# Shaping a helical minibinder against a DUF305 domain

The site on this DUF305 domain-containing protein from Chitinophagaceae poses a mixed chemical problem. Methionines and phenylalanines lie among charged side chains and exposed loop backbone, so a binder must cover greasy surface without leaving polar groups unpaired.

The target sequence: MKHILLFFSLAFTLIACNSGSDNAESKTDTTSHTTHTTTDATPAAGENHMKNMHDAMDGSMQQMKSMSMSGDPDHDFAMMMKHHHQGAIDMAKAELAGGTDGKLKQMAQKMIDEQQKENAAFDSFLQSHKPAGNSEYGKKAMGMMTPMSDIKMESGSLDAMFASMMIPHHQDAVKMAQEYLKVGKNAEIKQMAQKVIESQPKEIQELQDWLANHK

The starting design, a 93-residue minibinder built on three helices: SEEERREAGRQLRRRIYKDLISKLIELAQEYRAAKAAGDKERMEELKEKIHEAMEEILEAFEELKEYSEKYGFMRPNLQFVPLLFNYVLKSLQ

The two are predicted to dock like this:
């Protein structure tokens, strides 16, 4: 409670001394008329991207929690994974927009490309599939998700925030896919779940390695 | 009623993420613009407004946390507010 307010007494130190000793030597700005100028590489974009990254995960979790589980594991996995992928896509877009690390931005672009393709396949399946069954899969899978309150958010950079948030997000996807394969029936959706289990642990390892080398 | 309580909780979340945090981000942008212009009087005014906005966010997050515990909604991530505040304050230097 009141201990949270102690963290923010640091705003007090900004008042004490503001000399603005950033000698930002402006190089050449003779590019032909674009609408953006000195604000392109701004810290203001950074905090907006941090908000967008947070809201992406929070929003995807809210959408998954609001689902009515159909009892059909093929349907429920496809719907849950679609919302889960959209959270990852939106977090990766924030990393592309405001991140600075070339390897993380390359990973983020790959995540966008791959997961958009997977979501298109989920959409195609969901349009033609009539849900049937009484499986507990959807409720069990939802119960395995990491609560938003437990998601680690590394400070210091948008890159660090991205890597630290994406790790548990991917771990949850692997859990959802593993549980689905115990009860899933549709061959295409089972193949997609298997791809998640094969690919996302590799991405987890890459993100963990990045964090270990950039703290 | 239960639905009224859930809607009130959703309104608290919208107030924080749509209104209060967006207001803080906007104030930080105005501060950096004032700094670039050398307007020290406006910089000091905006520092005070930023501090007030941060206090408002902290109070709203505490309210949402208590509401979430009382009614069983998903708790907010409390790491985000310190992370965002540190980023904003650092970006004003």
């Amino acid at each position: 409670m009141k201990h949270i307010l102690l963290f923010f007494s640091l705003a007090f130190t900004l008042i004490a001394c503001n000399s603005g000793s950033d000698n930002a030597e402006s190089k050449t700005d003779t590019t032909s008329h674009t609408t953006h100028t000195t604000t392109d590489a701004t810290p203001a974009a950074g905090e907006n991207h941090m908000k967008n990254m947070h809201d992406a995960m929070d929003g995807s979790m809210q959408q998954m929690k609001s689902m009515s589980m159909s009892g059909d594991p093929d349907h429920d996995f496809a719907m849950m994974m679609k919302h889960h992928h959209q959270g990852a896509i939106d977090m990766a877009k924030a990393e592309l927009a405001g991140g600075t690390d070339g390897k993380l931005k390359q990973m983020a672009q790959k995540m966008i490309d791959e997961q958009q393709k997977e979501n298109a396949a989920f959409d195609s399946f969901l349009q033609s599939h009539k849900p049937a069954g009484n499986s507990e899969y959807g409720k069990k899978a939802m119960g395995m998700m990491t609560p938003m309150s437990d998601i680690k958010m590394e400070s210091g950079s948008l890159d660090a925030m991205f890597a630290s948030m994406m790790i548990p997000h991917h771990q949850d996807a692997v859990k959802m896919a593993q549980e689905y394969l115990k009860v899933g029936k549709n061959a295409e959706i089972k193949q997609m779940a298997q791809k998640v289990i094969e690919s996302q642990p590799k991405e987890i390892q890459e993100l963990q390695d990045w964090l270990a080398n950039h703290k | 009623s239960e639905e009224e309580r859930r809607e009130a909780g959703r309104q608290l979340r919208r107030r924080i993420y749509k209104d209060l945090i967006s207001k803080l981000i906007e104030l930080a942008q105005e501060y950096r613009a004032a700094k670039a212009a050398g307007d020290k009087e406006r910089m000091e005014e905006l520092k005070e407004k930023i501090h007030e906005a941060m206090e408002e966010i902290l109070e709203a997050f505490e309210e949402l946390k208590e509401y979430s515990e009382k009614y069983g909604f998903m708790r907010p991530n409390l790491q985000f507010v310190p992370l965002l505040f540190n980023y904003v304050l650092k970006s004003l230097q």

All structures and outcomes here are computed rather than measured. Substitutions are always in the binder, and target residues are identified as such. Each trial is compared with the parent sequence, the best design up to that point.

## Trial 1: R32G+N77M

R32, on helix 1, forms a salt bridge with target E47, while loop residue N77 hydrogen-bonds to the backbone of target M148 and I151. The pair is predicted to destabilize the complex greatly, and no reliable pose emerges. Both polar anchors are removed, so either loss could be responsible.

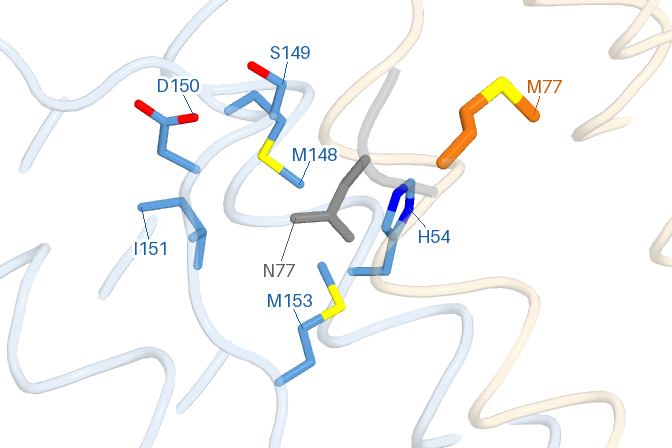
N77M overlaid on the earlier pose near target M148, I151 and M153, with the old side chain gray, the new one orange and target residues blue. Each close-up shows one of several predicted models, with close polar atoms joined by dashes; the text follows the consensus of the predictions, so the two can differ.

## Trial 2: I21H+E66K

I21, on helix 1, rests against target K51; E66, on helix 2, has no lasting contact. The prediction is a much less stable complex, with no dependable placement. Histidine may be a poor partner for the lysine's hydrocarbon stem, although the charge reversal could also contribute.

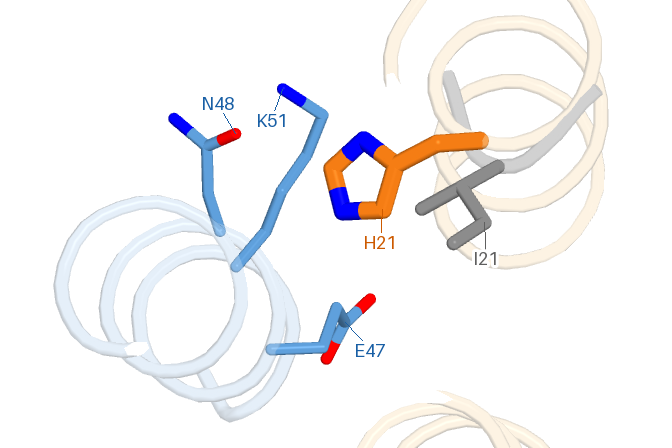
I21H overlaid on the earlier pose beside target E47, N48 and K51.

## Trial 3: R13K+L83R+V88A

R13 pairs with target D58. On helix 3, L83 nestles among target M50, M153, S155 and M161, and V88 touches target E47. These substitutions are predicted to destabilize the complex severely, leaving its arrangement uncertain. Burying arginine among methionines is a plausible cause, though it is not tested alone.

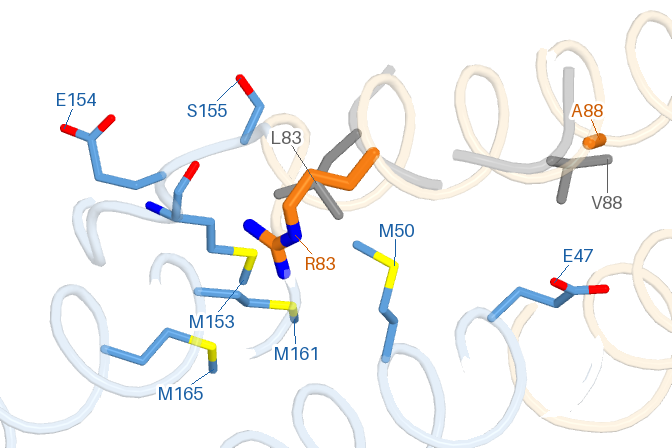
L83R+V88A overlaid on the earlier pose near target E47, M50, M153 and M161.

## Trial 4: D19E+L83M

D19, on helix 1, has no steady partner, and L83 occupies the methionine cluster. Together the substitutions are predicted to stabilize the complex, and the variant becomes the parent sequence. The binder shifts, with M83 keeping leucine's neighbors and E19 remaining unengaged. A flexible, nonpolar methionine may fit the cluster better, but the credit belongs to the pair.

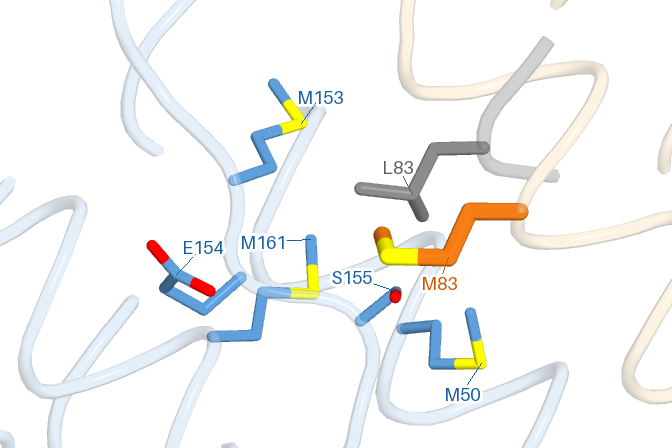
L83M among target M50, M153, S155 and M161.

## Trial 5: R32H+K90Y+Q93R

R32 bridges to target E47, K90 on helix 3 lacks a partner, and terminal Q93 grazes target S21 and E25. Strong destabilization of the complex is predicted. H32 only brushes target A44, R93 skims target I15, and Y90 finds nothing. Shorter and mostly neutral, histidine probably cannot replace arginine's ion pair.

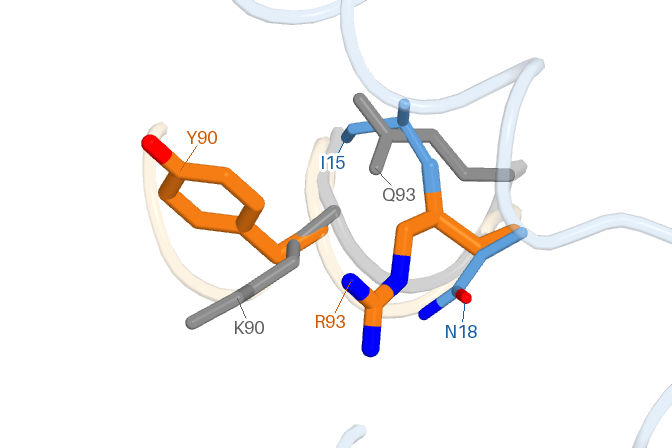
Q93R+K90Y near target I15 and N18, with the old binder overlaid on the new pose.

## Trial 6: R32Y+M74V

Here R32 is changed along with loop residue M74, which lies against target Q62 and K65. The complex is predicted to be far less stable. Y32 hydrogen-bonds to target E47 and covers target P43 and A44, but V74 loses contact and Y17 gives up a backbone hydrogen bond to target K51. The new contacts apparently cannot offset the losses.

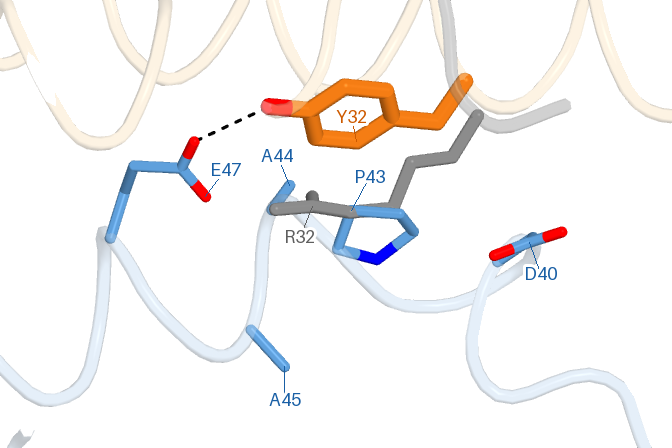
R32Y beside target P43, A44 and E47.

## Trial 7: S22D+M74S+Y87N

S22, on helix 1, grazes target K51; M74 touches target Q62 and K65; Y87, on helix 3, covers target G46, E47 and M50. Predicted stability is essentially unchanged, and the parent sequence stays. D22 forms a salt bridge with target K51 and N87 hydrogen-bonds to target E47, perhaps compensating for S74 falling out of contact.

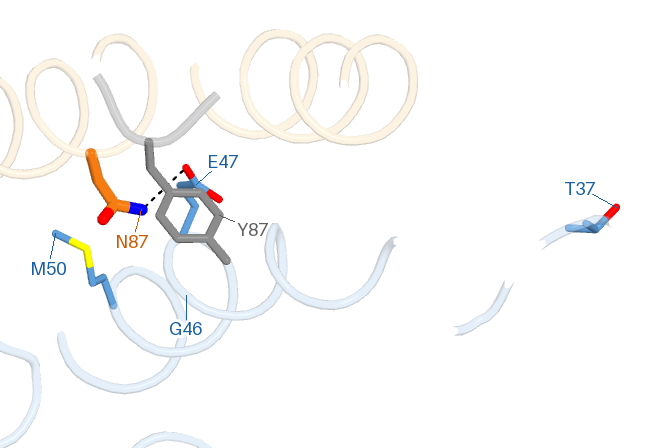
Y87N near target G46, E47 and M50.

## Trial 8: Y17L+S22D+Y87D

Y17, on helix 1, leans on target H54 and hydrogen-bonds through backbone to target K51; S22 and Y87 start as in trial 7. This combination is predicted to leave stability about level and is not kept. L17 preserves both contacts, D22 again pairs with target K51, and D87 hydrogen-bonds to target N48. Those gains may balance the loss of R32's salt bridge and some F80 packing.

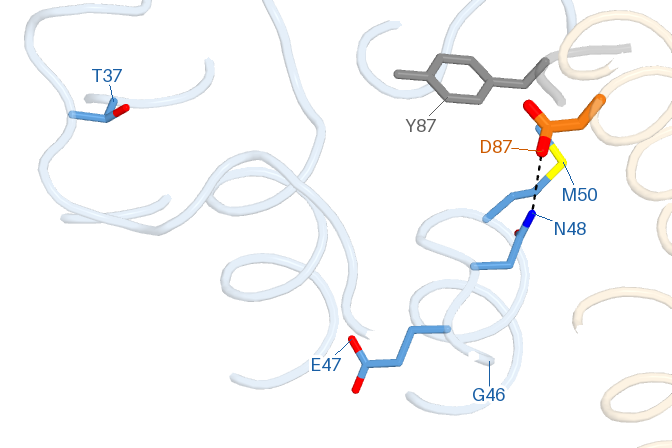
Y87D near target E47, N48 and M50.

## Trial 9: I21W

Only I21, which sits against target K51, changes. Tryptophan is predicted to destabilize the complex sharply, and the binder has no convincing position. Taken with the histidine variant, this suggests a space suited to a compact aliphatic side chain rather than a ring.

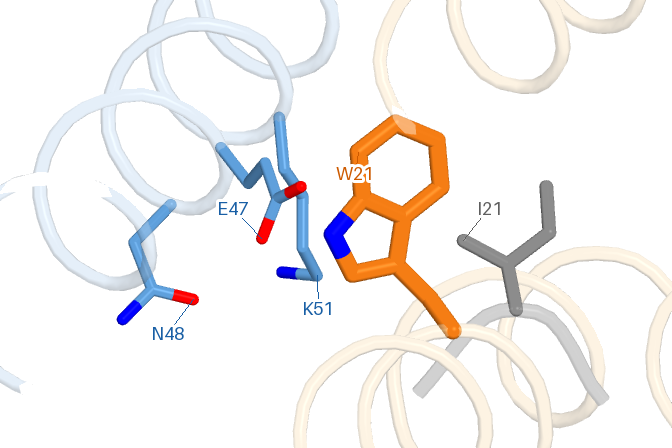
I21W beside target E47, N48 and K51.

## Trial 10: K47Q+M54G+P82A

K47 and M54 on helix 2 and P82 on helix 3 have no persistent target contacts. The set is predicted to be roughly neutral, so the parent sequence stands. Q47 reaches target M1, G54 grazes target F7 and F8, and A82 meets target F12, I15 and A16. I25, M74 and N77 each lose a contact, suggesting that packing is merely redistributed.

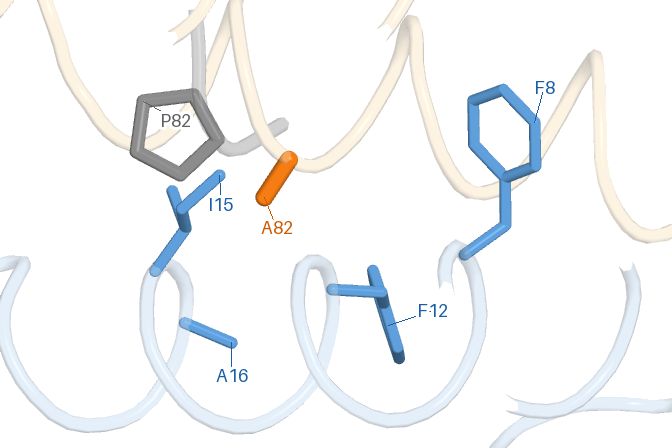
P82A near target F12, I15 and A16.

## Trial 11: R10Y+K23E+H51D

R10 and K23 on helix 1 and H51 on helix 2 all lack steady target partners. The three substitutions are predicted to stabilize the complex and are carried forward. Y10 lightly touches target Q62 and S66, E23 and D51 remain unengaged, and R32 packs against target A44. These small changes do not clearly explain the gain.

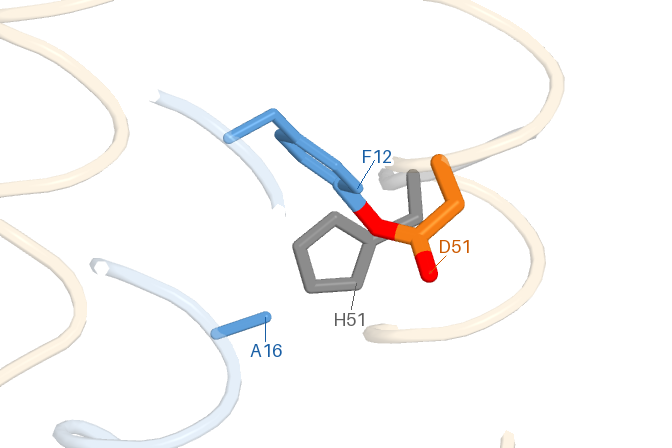
H51D with target F12 and A16.

## Trial 12: Y10M+R32Y

Y10 skims target Q62 and S66, while R32 engages target A44 and E47. A large destabilization of the complex is predicted. Neither new side chain holds a contact. Every variant replacing R32 has fared badly, which suggests that its reach and charge matter, although each carries other substitutions.

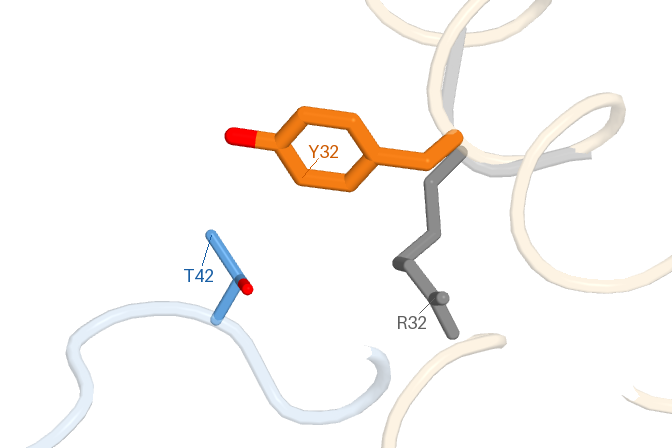
R32Y near target T42, with the old binder overlaid on the new pose.

## Trial 13: Q79R

Q79, on helix 3, hydrogen-bonds to the backbone of target M153. Arginine here is predicted to destabilize the complex substantially. The bond disappears, and R79 makes only glancing contact with target I151 and M153. The longer, charged side chain probably fits poorly against this loop.

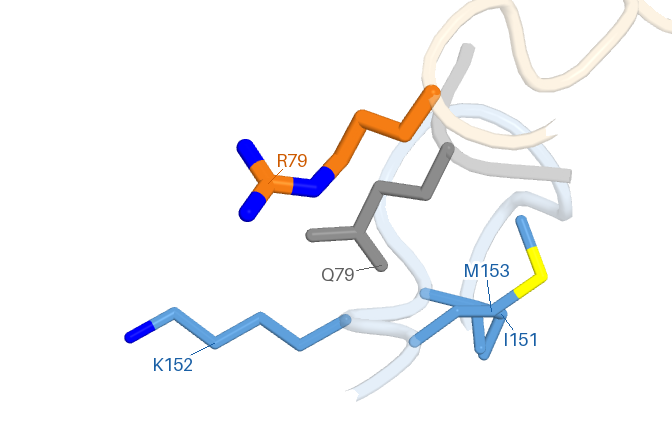
Q79R beside target I151, K152 and M153.

## Trial 14: Y10N

Y10 has only light contact with target Q62 and S66. The substitution is predicted to destabilize the complex. N10 keeps neither contact, just as methionine did not, so tyrosine's long, hydroxyl-tipped ring may be useful even at the rim.

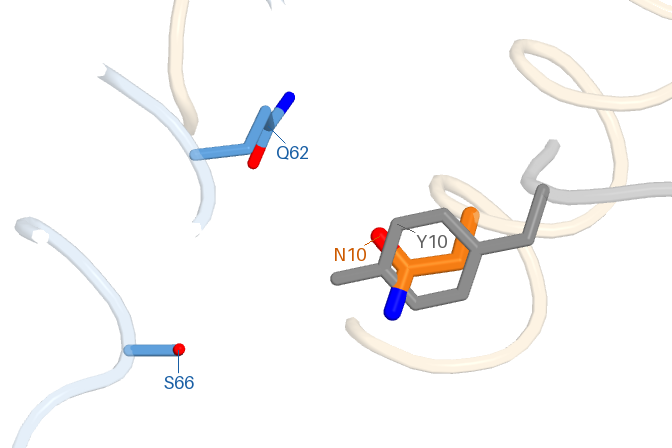
Y10N near target Q62 and S66.

## Trial 15: Y87N

Y87 lies over target G46, E47 and M50. Asparagine is predicted to stabilize the complex, giving a new parent sequence. N87 hydrogen-bonds to target E47 while still touching target M50. As the binder shifts, Y10 hydrogen-bonds to target Q62, R14 replaces R13 opposite target D58, and Y17 disengages. A small amide seems to suit the glutamate; in trial 7, the accompanying substitutions or different parent may have masked this.

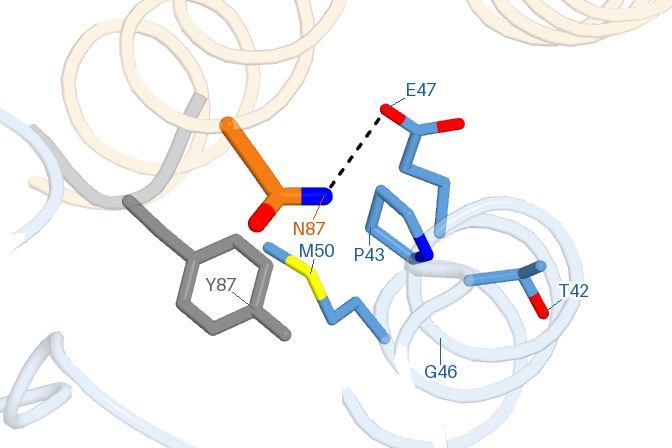
Y87N beside target G46, E47 and M50.

## Trial 16: K18M+M74T+N77Y

K18, on helix 1, forms salt bridges with target D55 and D58. M74 contacts target M61 and its neighbors, and N77 bonds to the backbone of target M148 and I151. The changes are predicted to destabilize the complex heavily, and no pose can be trusted. Losing the charge and the backbone-binding amide may both matter.

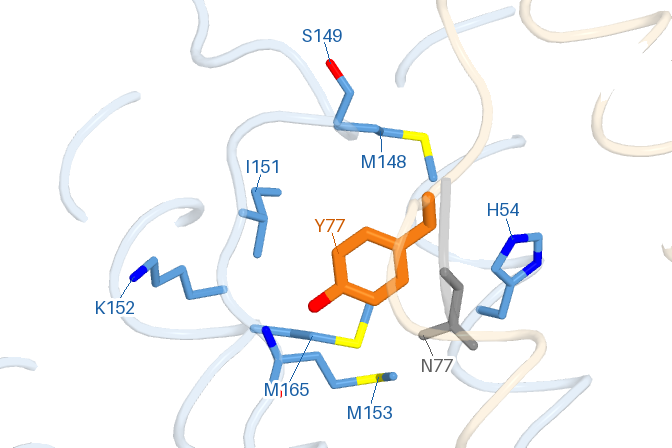
N77Y near target M148, I151 and M153.

## The resulting design

The best design comes from trial 15 and carries R10Y+D19E+K23E+H51D+L83M+Y87N. It is predicted to form a far more stable complex than the starting design, with a confidently modelled interface.

Its sequence: SEEERREAGYQLRRRIYKELISELIELAQEYRAAKAAGDKERMEELKEKIDEAMEEILEAFEELKEYSEKYGFMRPNLQFVPMLFNNVLKSLQ

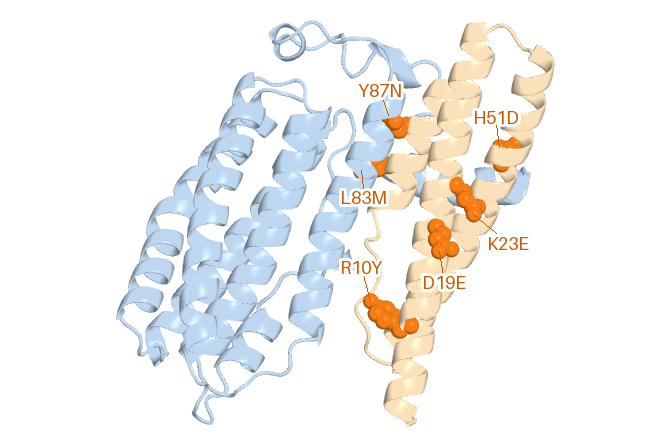
The whole final complex, with the target pale blue, the binder pale orange and side chains that differ from the start as orange spheres.

## What this target wants

The predictions favor nonpolar side chains at the center: F80 and M83 against target M50, M153 and M161, and compact I21 against target K51. Binder L58 and P82 cover the hydrophobic helix around target F8.

Around that core, they favor matched polar groups. R14 and K18 meet target D55 and D58, R32 and N87 engage target E47, and Y10 reaches target Q62. N77 satisfies the backbone of target M148 and I151. The evidence is most direct at positions 10, 21, 79 and 87, each changed alone.

The predictions disfavor rings at 21, a shorter side chain at 10, and arginine at 79, even though Q79 has no steady contact in the final pose. Less directly, they argue against a charge at 83 and against replacing R32 or N77. An added contact is not enough by itself, since a shift in pose can cost another elsewhere.